Biochemist: The target is the alkaline proteinase inhibitor of Photorhabdus laumondii subsp. laumondii: SSLVLPHASELKGVWQLSDKHQQCDVLLTDHPLPEGSIWSLNGDNDCLAYMFGEVPAGWRPTPDGLTITDEQGSGLAFFAHEPDGWFARFADGRELMIKPNKTSKKNE

The starting antibody Fv, numbered sequentially along its heavy (HC) and light (LC) chains, is: VH: QVQLVESGGGVVRPGRSLRLSCAASGFTFSDYSMNWVRQAPGKGLEWVAYIQTRSSTKYYRDSVKGRFTISRDDSKNTLYLQMNSLRTEDTAVYYCARLRIPGKRRRNSPDDGDVWGLGTTVTVSS VL: DIVMTQSPLSLSVTPGEPASISCRSSQSLVLSKGNNFLDWYLQKPGHSPQLLIYLASNRASGVPDRFSGSGSGTEYTLKISRVEAEDVGVYYCMQRYPFPWTFGQGTKLEIK

Predicted structure:
């Protein structure tokens, strides 16, 4: 089987993260973290802690989405790429969405 | 080394405008959300406005909505507060503040956590 | 808006004795994974405020371990195990869960 794993450079940039109540932008970078296979991110720690339950440190692309991670690369949320956006759904019923914050076309 | 320096305060009559500036140094300004917090003479702290990093997202306390505008210029490492239609109850020391939850890395870095300026005084009186 | 109510509003303490300040919110500050979006600040005389405690119980960098925070939901407490002269000032709790972010009225701590 041939799966195309997007490089971090294809998804890097400013993304808008939201739920029903708040939104915040997060910068997904292509600067690797020491743990390997994850890249750094930057954003409003208060909003990110609200969304993920803790301040995230990294992210990585996946074949069908992207994952937000802690410092060690453990997944805090997986955002699946769907026709209407990128969504993470949790067992408690919460749903988060992330989307590019510019008019640029998506690289998939 | 991390520093926030406010300017632009002064004495004005009600109904007039002032623009506050806050120069940031010692950290990568564009990485951080920023706030204005004020303190009337002899009174407690009052949050005024917030602007997210790399975003058009802004929030205001109700008593200043429509009159105050928070903005930032990341190329100049500067935060602004445009204050229109000033009222006597806006009289306060205005602090520029980086209010944030520290990162989990537990680093004692000057680039993490809270930073406050020394404040600039705005007096609105007849 | 969430109303933050501090008690007491003024406190006079003999050096070396403990102090306790409470903060009550008009609604719960607990959100997913049990984080409590409540901070404590100290404003020393003539100075800008400084963060002491974030997320109810975590000490900010450089804050002595005689300061501790506890609480959950709508009830929070800041404790100083042994008050020192440098602890004089006004203590504020602040909620940072929904906007607008709001402070308590402040508790003035003095040495007696």
């Amino acid at each position: 089987s041939s799966l195309v794993l997007p490089h971090a450079s294809e998804l890097k940039g400013v993304w808008q993260l939201s739920d029903k109540h708040q939104q915040c932008d997060v910068l997904l970078t292509d600067h690797p973290l020491p743990e390997g296979s994850i890249w750094s991110l930057n954003g409003d720690n208060d909003c990110l802690a609200y969304m993920f339950g803790e301040v995230p440190a990294g992210w990585r692309p996946t074949p069908d989405g992207l994952t937000i991670t802690d410092e060690q690369g453990s997944g805090l949320a997986f955002f699946a790429h769907e026709p209407d956006g990128w969504f993470a759904r949790f067992a408690d019923g919460r749903e988060l969405m992330i989307k590019p914050n510019k008019t640029s076309k998506k690289n998939e | 080394q991390v520093q926030l320096v406010e300017s632009g305060g002064g004495v004005v009559r009600p109904g007039r405008s002032l623009r506050l500036s806050c120069a940031a140094s010692g950290f990568t300004f564009s990485d951080y959300s920023m706030n204005w917090v004020r303190q009337a003479p002899g009174k407690g702290l009052e949050w005024v406005a917030y602007i997210q990093t790399r975003s058009s997202t802004k929030y205001y306390r109700d008593s200043v909505k429509g009159r105050f505008t928070i903005s930032r210029d990341d190329s100049k490492n500067t935060l602004y507060l445009q204050m229109n239609s000033l009222r006597t109850e806006d009289t306060a020391v205005y602090y520029c503040a980086r209010l944030r939850i520290p990162g989990k890395r537990r680093r004692n870095s000057p680039d993490d956590g809270d930073v406050w300026g020394l404040g600039t005084t705005v007096t609105v009186s007849s | 808006d969430i109303v933050m109510t501090q008690s007491p509003l003024s406190l006079s303490v003999t050096p070396g004795e403990p102090a306790s300040i409470s903060c009550r919110s008009s609604q719960s500050l607990v959100l997913s994974k049990g984080n409590n979006f409540l901070d404590w600040y100290l404003q020393k005389p003539g100075h800008s405020p400084q963060l002491l405690i974030y997320l109810a119980s975590n000490r900010a960098s450089g804050v002595p371990d005689r300061f501790s925070g506890s609480g959950s939901g709508t009830e929070y407490t800041l404790k100083i195990s042994r008050v020192e002269a440098e602890d004089v000032g006004v203590y504020y709790c602040m909620q940072r869960y929904p906007f607008p972010w709001t402070f308590g009225q402040g508790t003035k701590l003095e040495i007696k």

Structural biologist: All structures and binding outcomes here are computed predictions, not measurements.

Biochemist: HC K104 forms a salt bridge with target E54, and LC F99 grazes target Q22. Does HC K104H/LC F99T make a better predicted binder?

Structural biologist: Yes, and it becomes the reference. The pose shifts, LC T99 hydrogen-bonds to target Q22, and HC H104 only brushes target G53, E54 and V55. The salt bridge seems dispensable, but neither swap can take sole credit.

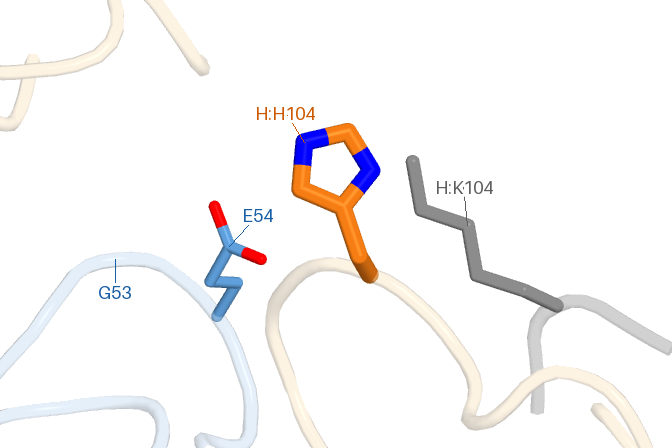
HC K104H near target G53 and E54, with the old binder overlaid on the new pose (old side chain gray, new orange, target blue). Dashes in these pictures mark polar contacts in a single prediction; the text counts only contacts that most of the models share.

Biochemist: HC T53 rests against target D44, and LC L31 against target G53 and R94. Does HC T53Y/LC L31T impair predicted binding?

Structural biologist: Yes, severely, and no reliable pose emerges. Tyrosine may crowd its site, or threonine may offer too little nonpolar surface.

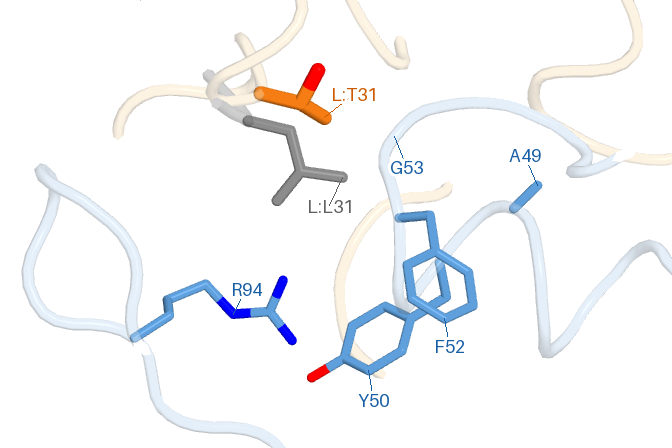
LC L31T with target Y50, G53 and R94.

Biochemist: HC G103 skims target G53 and E54, while LC F37 leans on target G53. Would HC G103L/LC F37L disrupt binding?

Structural biologist: Yes, predicted binding is badly disrupted, leaving no trustworthy contacts to inspect. The HC loop may need glycine's flexibility, or the LC its aromatic ring.

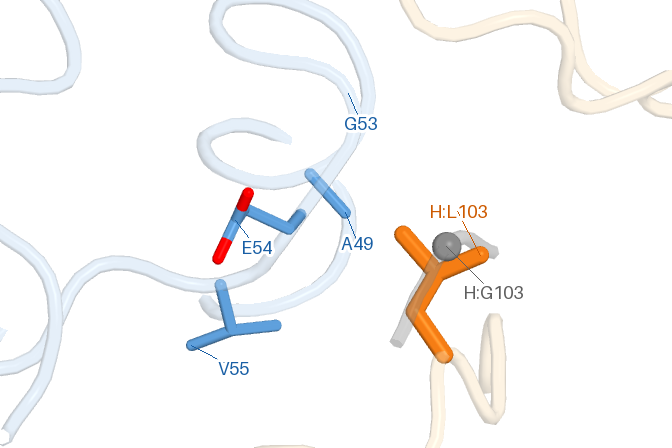
HC G103L with target G53, E54 and V55.

Biochemist: HC H104 has just those glancing contacts with target G53, E54 and V55. Does the HC H104P variant bind less well than the reference?

Structural biologist: No, it is predicted to bind better and becomes the reference. Proline packs against target E54, and its ring may steady the CDR-H3 loop in a suitable shape.

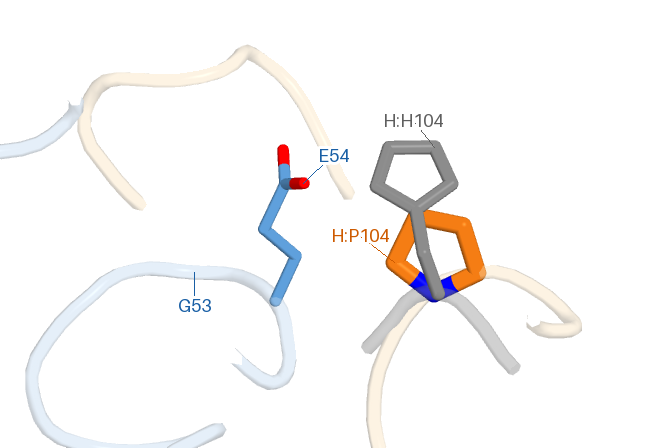
HC H104P beside target G53 and E54.

Biochemist: LC T99 hydrogen-bonds to target Q22. Does the reversal LC T99F strengthen or weaken the modelled complex?

Structural biologist: Neither, so the reference stays. Phenylalanine hardly reaches target Q22, and LC R96 loses its salt bridge to target D46. New hydrogen bonds from HC R54 and LC S32 to the target backbone may compensate.

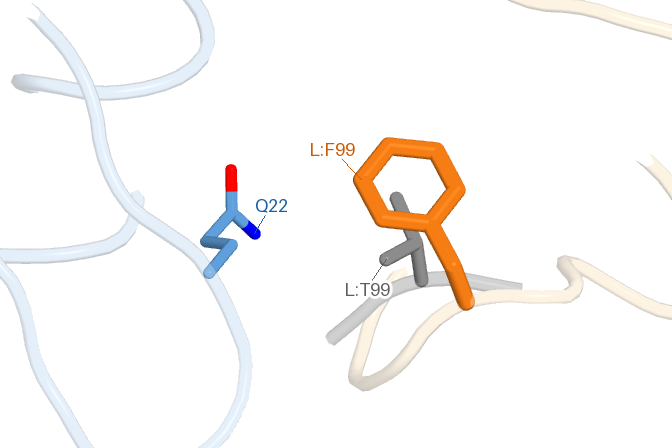
LC T99F beside target Q22.

Biochemist: HC P102 sits against D46 and A49 in a target helix, and LC T99 still bonds to target Q22. Does HC P102L/LC T99F give better affinity than the reference?

Structural biologist: No, far poorer predicted affinity, with no dependable pose. Since LC T99F alone is neutral, suspicion falls on losing the proline, whose compact ring probably suits that helix.

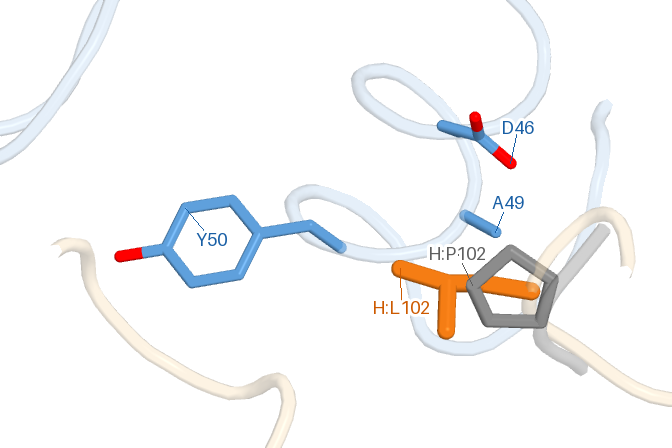
HC P102L with target D46, A49 and Y50.

Biochemist: HC T53 meets target D44 through packing and a backbone hydrogen bond, and HC R106 lies against target V55. Does HC T53N/HC R106M make a better binder?

Structural biologist: No, a worse one in the prediction. Both new residues keep those contacts, and others appear elsewhere, so the contacts don't explain the decline.

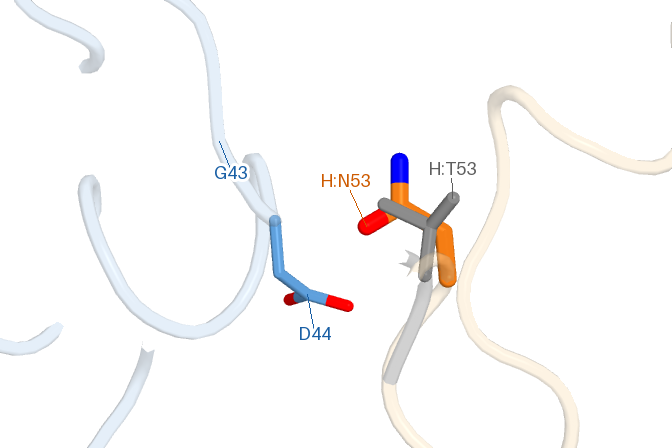
HC T53N beside target G43 and D44.

Biochemist: LC K33 forms a salt bridge with target E54 and touches target L76, while LC R96 pairs with target D46. Does LC K33L/LC R96K impair predicted binding?

Structural biologist: Yes, greatly, and the Fv cannot be placed with confidence. Removing a positive charge near an acidic surface may hurt, as may shortening arginine to lysine.

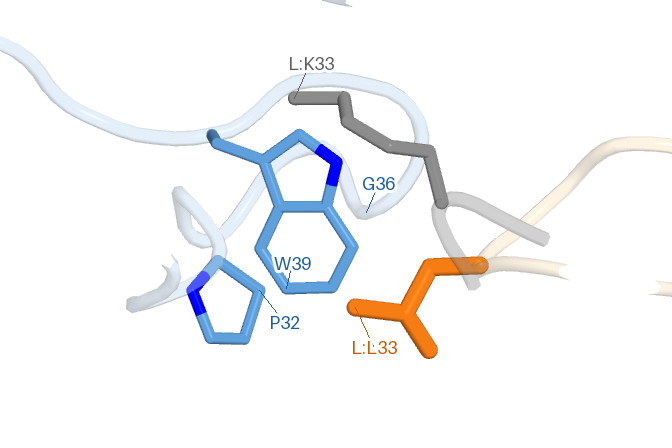
LC K33L with target P32, G36 and W39, the old binder overlaid on the new pose.

Biochemist: HC I101 nestles against target N45. Would HC I101F disrupt binding?

Structural biologist: Yes, predicted binding is weaker. The ring still meets target N45, but contacts rearrange elsewhere, and LC Y97 loses its packing against target Y50. The extra bulk may unsettle the fit.

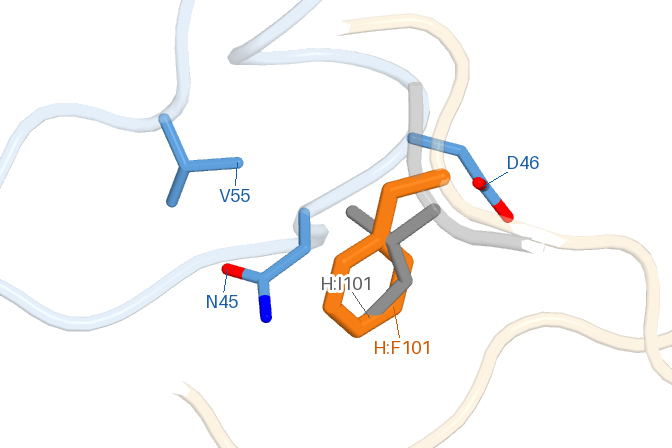
HC I101F with target N45, D46 and V55.

Biochemist: In the reference, HC I101 contacts target N45 and LC Y97 contacts target Y50. Does the HC I101F/LC Y97L variant bind less well?

Structural biologist: Yes, far less well, by prediction. Yet HC F101 adds contacts with target D46 and V55, and LC L97 still reaches target Y50. The drop exceeds that for HC I101F alone, suggesting that leucine replaces the aromatic tyrosine poorly here.

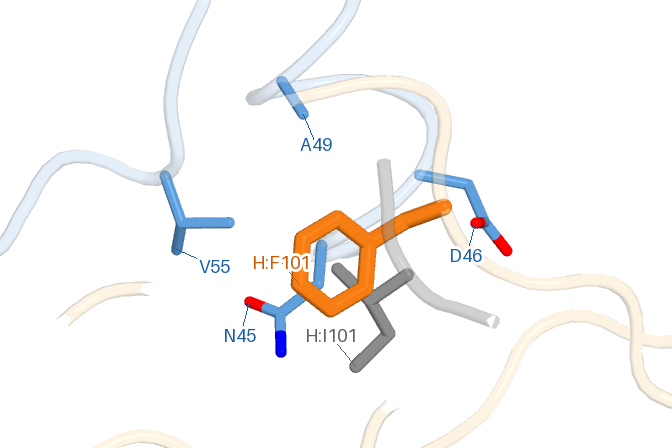
HC I101F with target N45, D46, A49 and V55.

Biochemist: LC L31 lies against target G53 and R94, and LC T99 bonds to target Q22. Does LC L31I/LC T99S give better affinity?

Structural biologist: No, about equal predicted affinity, so neither swap is kept. Isoleucine meets target Y50 and G53. Serine loses the bond to target Q22, but HC Q52 makes one instead, perhaps balancing the loss.

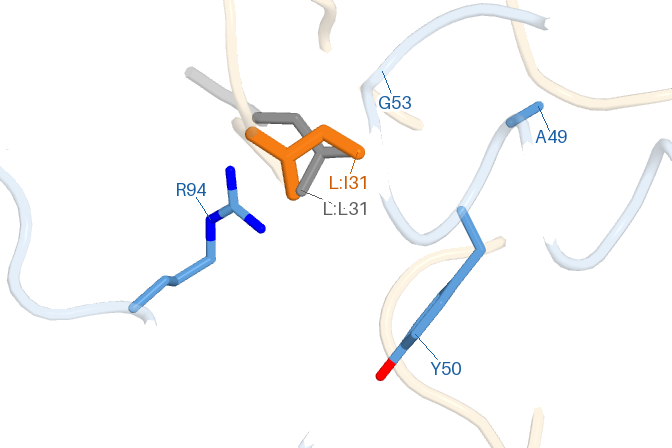
LC L31I with target Y50, G53 and R94.

Biochemist: HC T53 holds target D44, and HC P104 rests on target E54. Does HC T53N/HC P104K make a better predicted binder?

Structural biologist: No, a worse one. Asparagine keeps the backbone hydrogen bond to target D44 but loses the packing. Lysine bonds backbone to backbone with target G53, without restoring its original salt bridge. Lost packing at either position could be responsible.

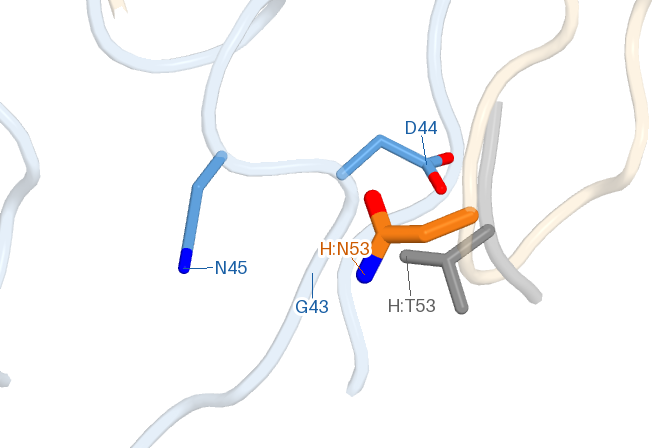
HC T53N with target G43, D44 and N45.

Biochemist: LC L31 contacts target G53 and R94, and LC P98 contacts target Y50. Does LC L31M/LC P98Y strengthen or weaken the modelled complex?

Structural biologist: It does neither, and the reference stands. Both new side chains meet target Y50, and the tyrosine also reaches target H21. LC Y97 loses target Y50, so this looks like an even trade.

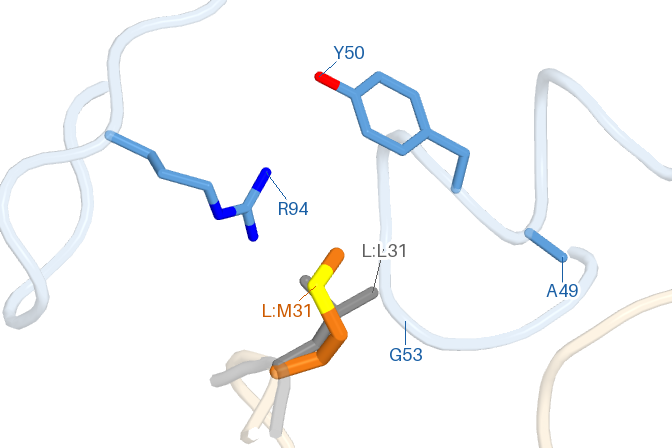
LC L31M with target Y50, G53 and R94.

Biochemist: HC S33 hydrogen-bonds to target D46, while HC I51 has no consistent target contact. Does HC S33K/HC I51K give better affinity?

Structural biologist: No, poorer predicted affinity, in a different pose. HC K33 forms salt bridges with target D44 and D46, and HC K51 touches target E108. Fitting in long, charged side chains may cost more than those bridges return.

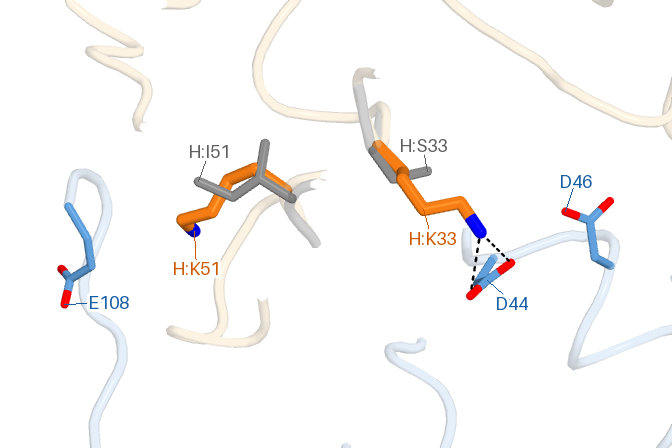
HC S33K/HC I51K with target D44, D46 and E108, the old binder overlaid on the new pose.

Biochemist: LC S32 lightly brushes target F90 and D92, and LC T99 bonds to target Q22. Does LC S32H/LC T99F make a better predicted binder?

Structural biologist: Yes, and both swaps carry forward. Histidine packs against target F90 and R94, and phenylalanine against target Q22. LC F37 and LC Y97 gain packing too. Because LC T99F alone is neutral, histidine probably drives the gain, its ring covering surface that serine cannot.

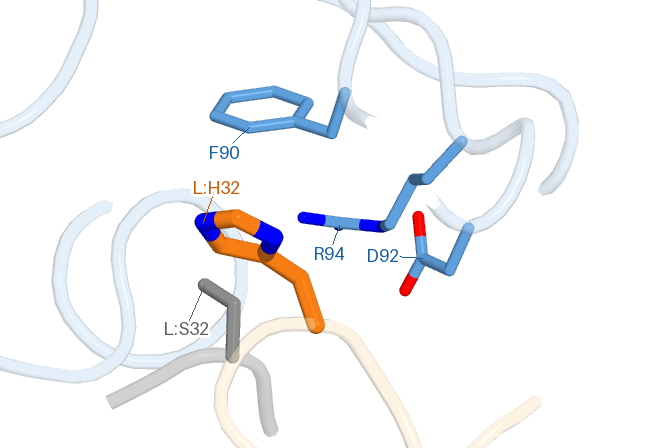
LC S32H with target F90, D92 and R94.

Biochemist: HC Y32 makes no lasting target contact, while HC P102 now sits on target D46, A49 and Y50. Does HC Y32F/HC P102L impair binding?

Structural biologist: Yes, predicted binding is impaired. HC F32 stays uninvolved, leucine only skims those three residues, and HC R107 loses its salt bridge to target E71. Losing the proline is again a plausible cause, though this variant doesn't isolate it.

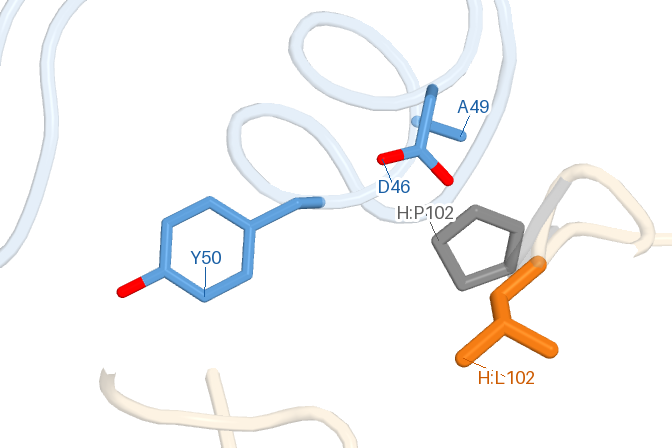
HC P102L beside target D46, A49 and Y50.

Biochemist: Which design comes out best overall?

Structural biologist: The one carrying HC K104P/LC S32H relative to the start, with LC F99 restored. It is predicted to bind far better than the starting Fv, through a confidently modelled interface: VH: QVQLVESGGGVVRPGRSLRLSCAASGFTFSDYSMNWVRQAPGKGLEWVAYIQTRSSTKYYRDSVKGRFTISRDDSKNTLYLQMNSLRTEDTAVYYCARLRIPGPRRRNSPDDGDVWGLGTTVTVSS VL: DIVMTQSPLSLSVTPGEPASISCRSSQSLVLHKGNNFLDWYLQKPGHSPQLLIYLASNRASGVPDRFSGSGSGTEYTLKISRVEAEDVGVYYCMQRYPFPWTFGQGTKLEIK

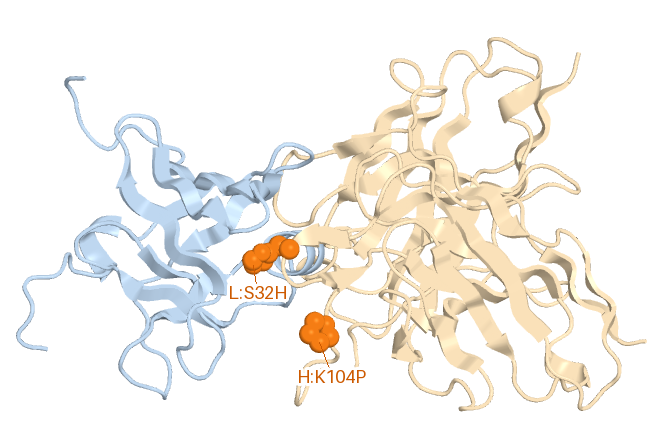
The final complex, with the target pale blue, the binder pale orange and the side chains changed by HC K104P/LC S32H as orange spheres.

Biochemist: So what does this target want from a binder?

Structural biologist: The predictions favor a compact, probably stiff CDR-H3, with HC I101 and HC P102 against the target helix from N45 to Y50, and HC P104 on target E54. Small polar HC S33 and HC T53 suit target D44, while HC Q52 and HC Y59 hydrogen-bond to the backbone of target Q23. LC R96 and HC R107 supply positive partners for target D46 and E71.

They also favor nonpolar and aromatic cover for target Y50 from LC L31, LC F37 and LC Y97, plus a histidine ring at LC 32 against target F90 and R94. LC 99 is tolerant, and LC 31 appears to accept isoleucine or methionine.

They disfavor phenylalanine at HC 101, and probably leucine at HC 102 or LC 97. Replacing HC T53, HC G103, LC K33, LC F37 or LC R96 looks risky, though that evidence comes only from paired swaps. Adding lysines to face the target's acidic residues brings no predicted gain in these variants, where close fit seems to matter more than extra charge.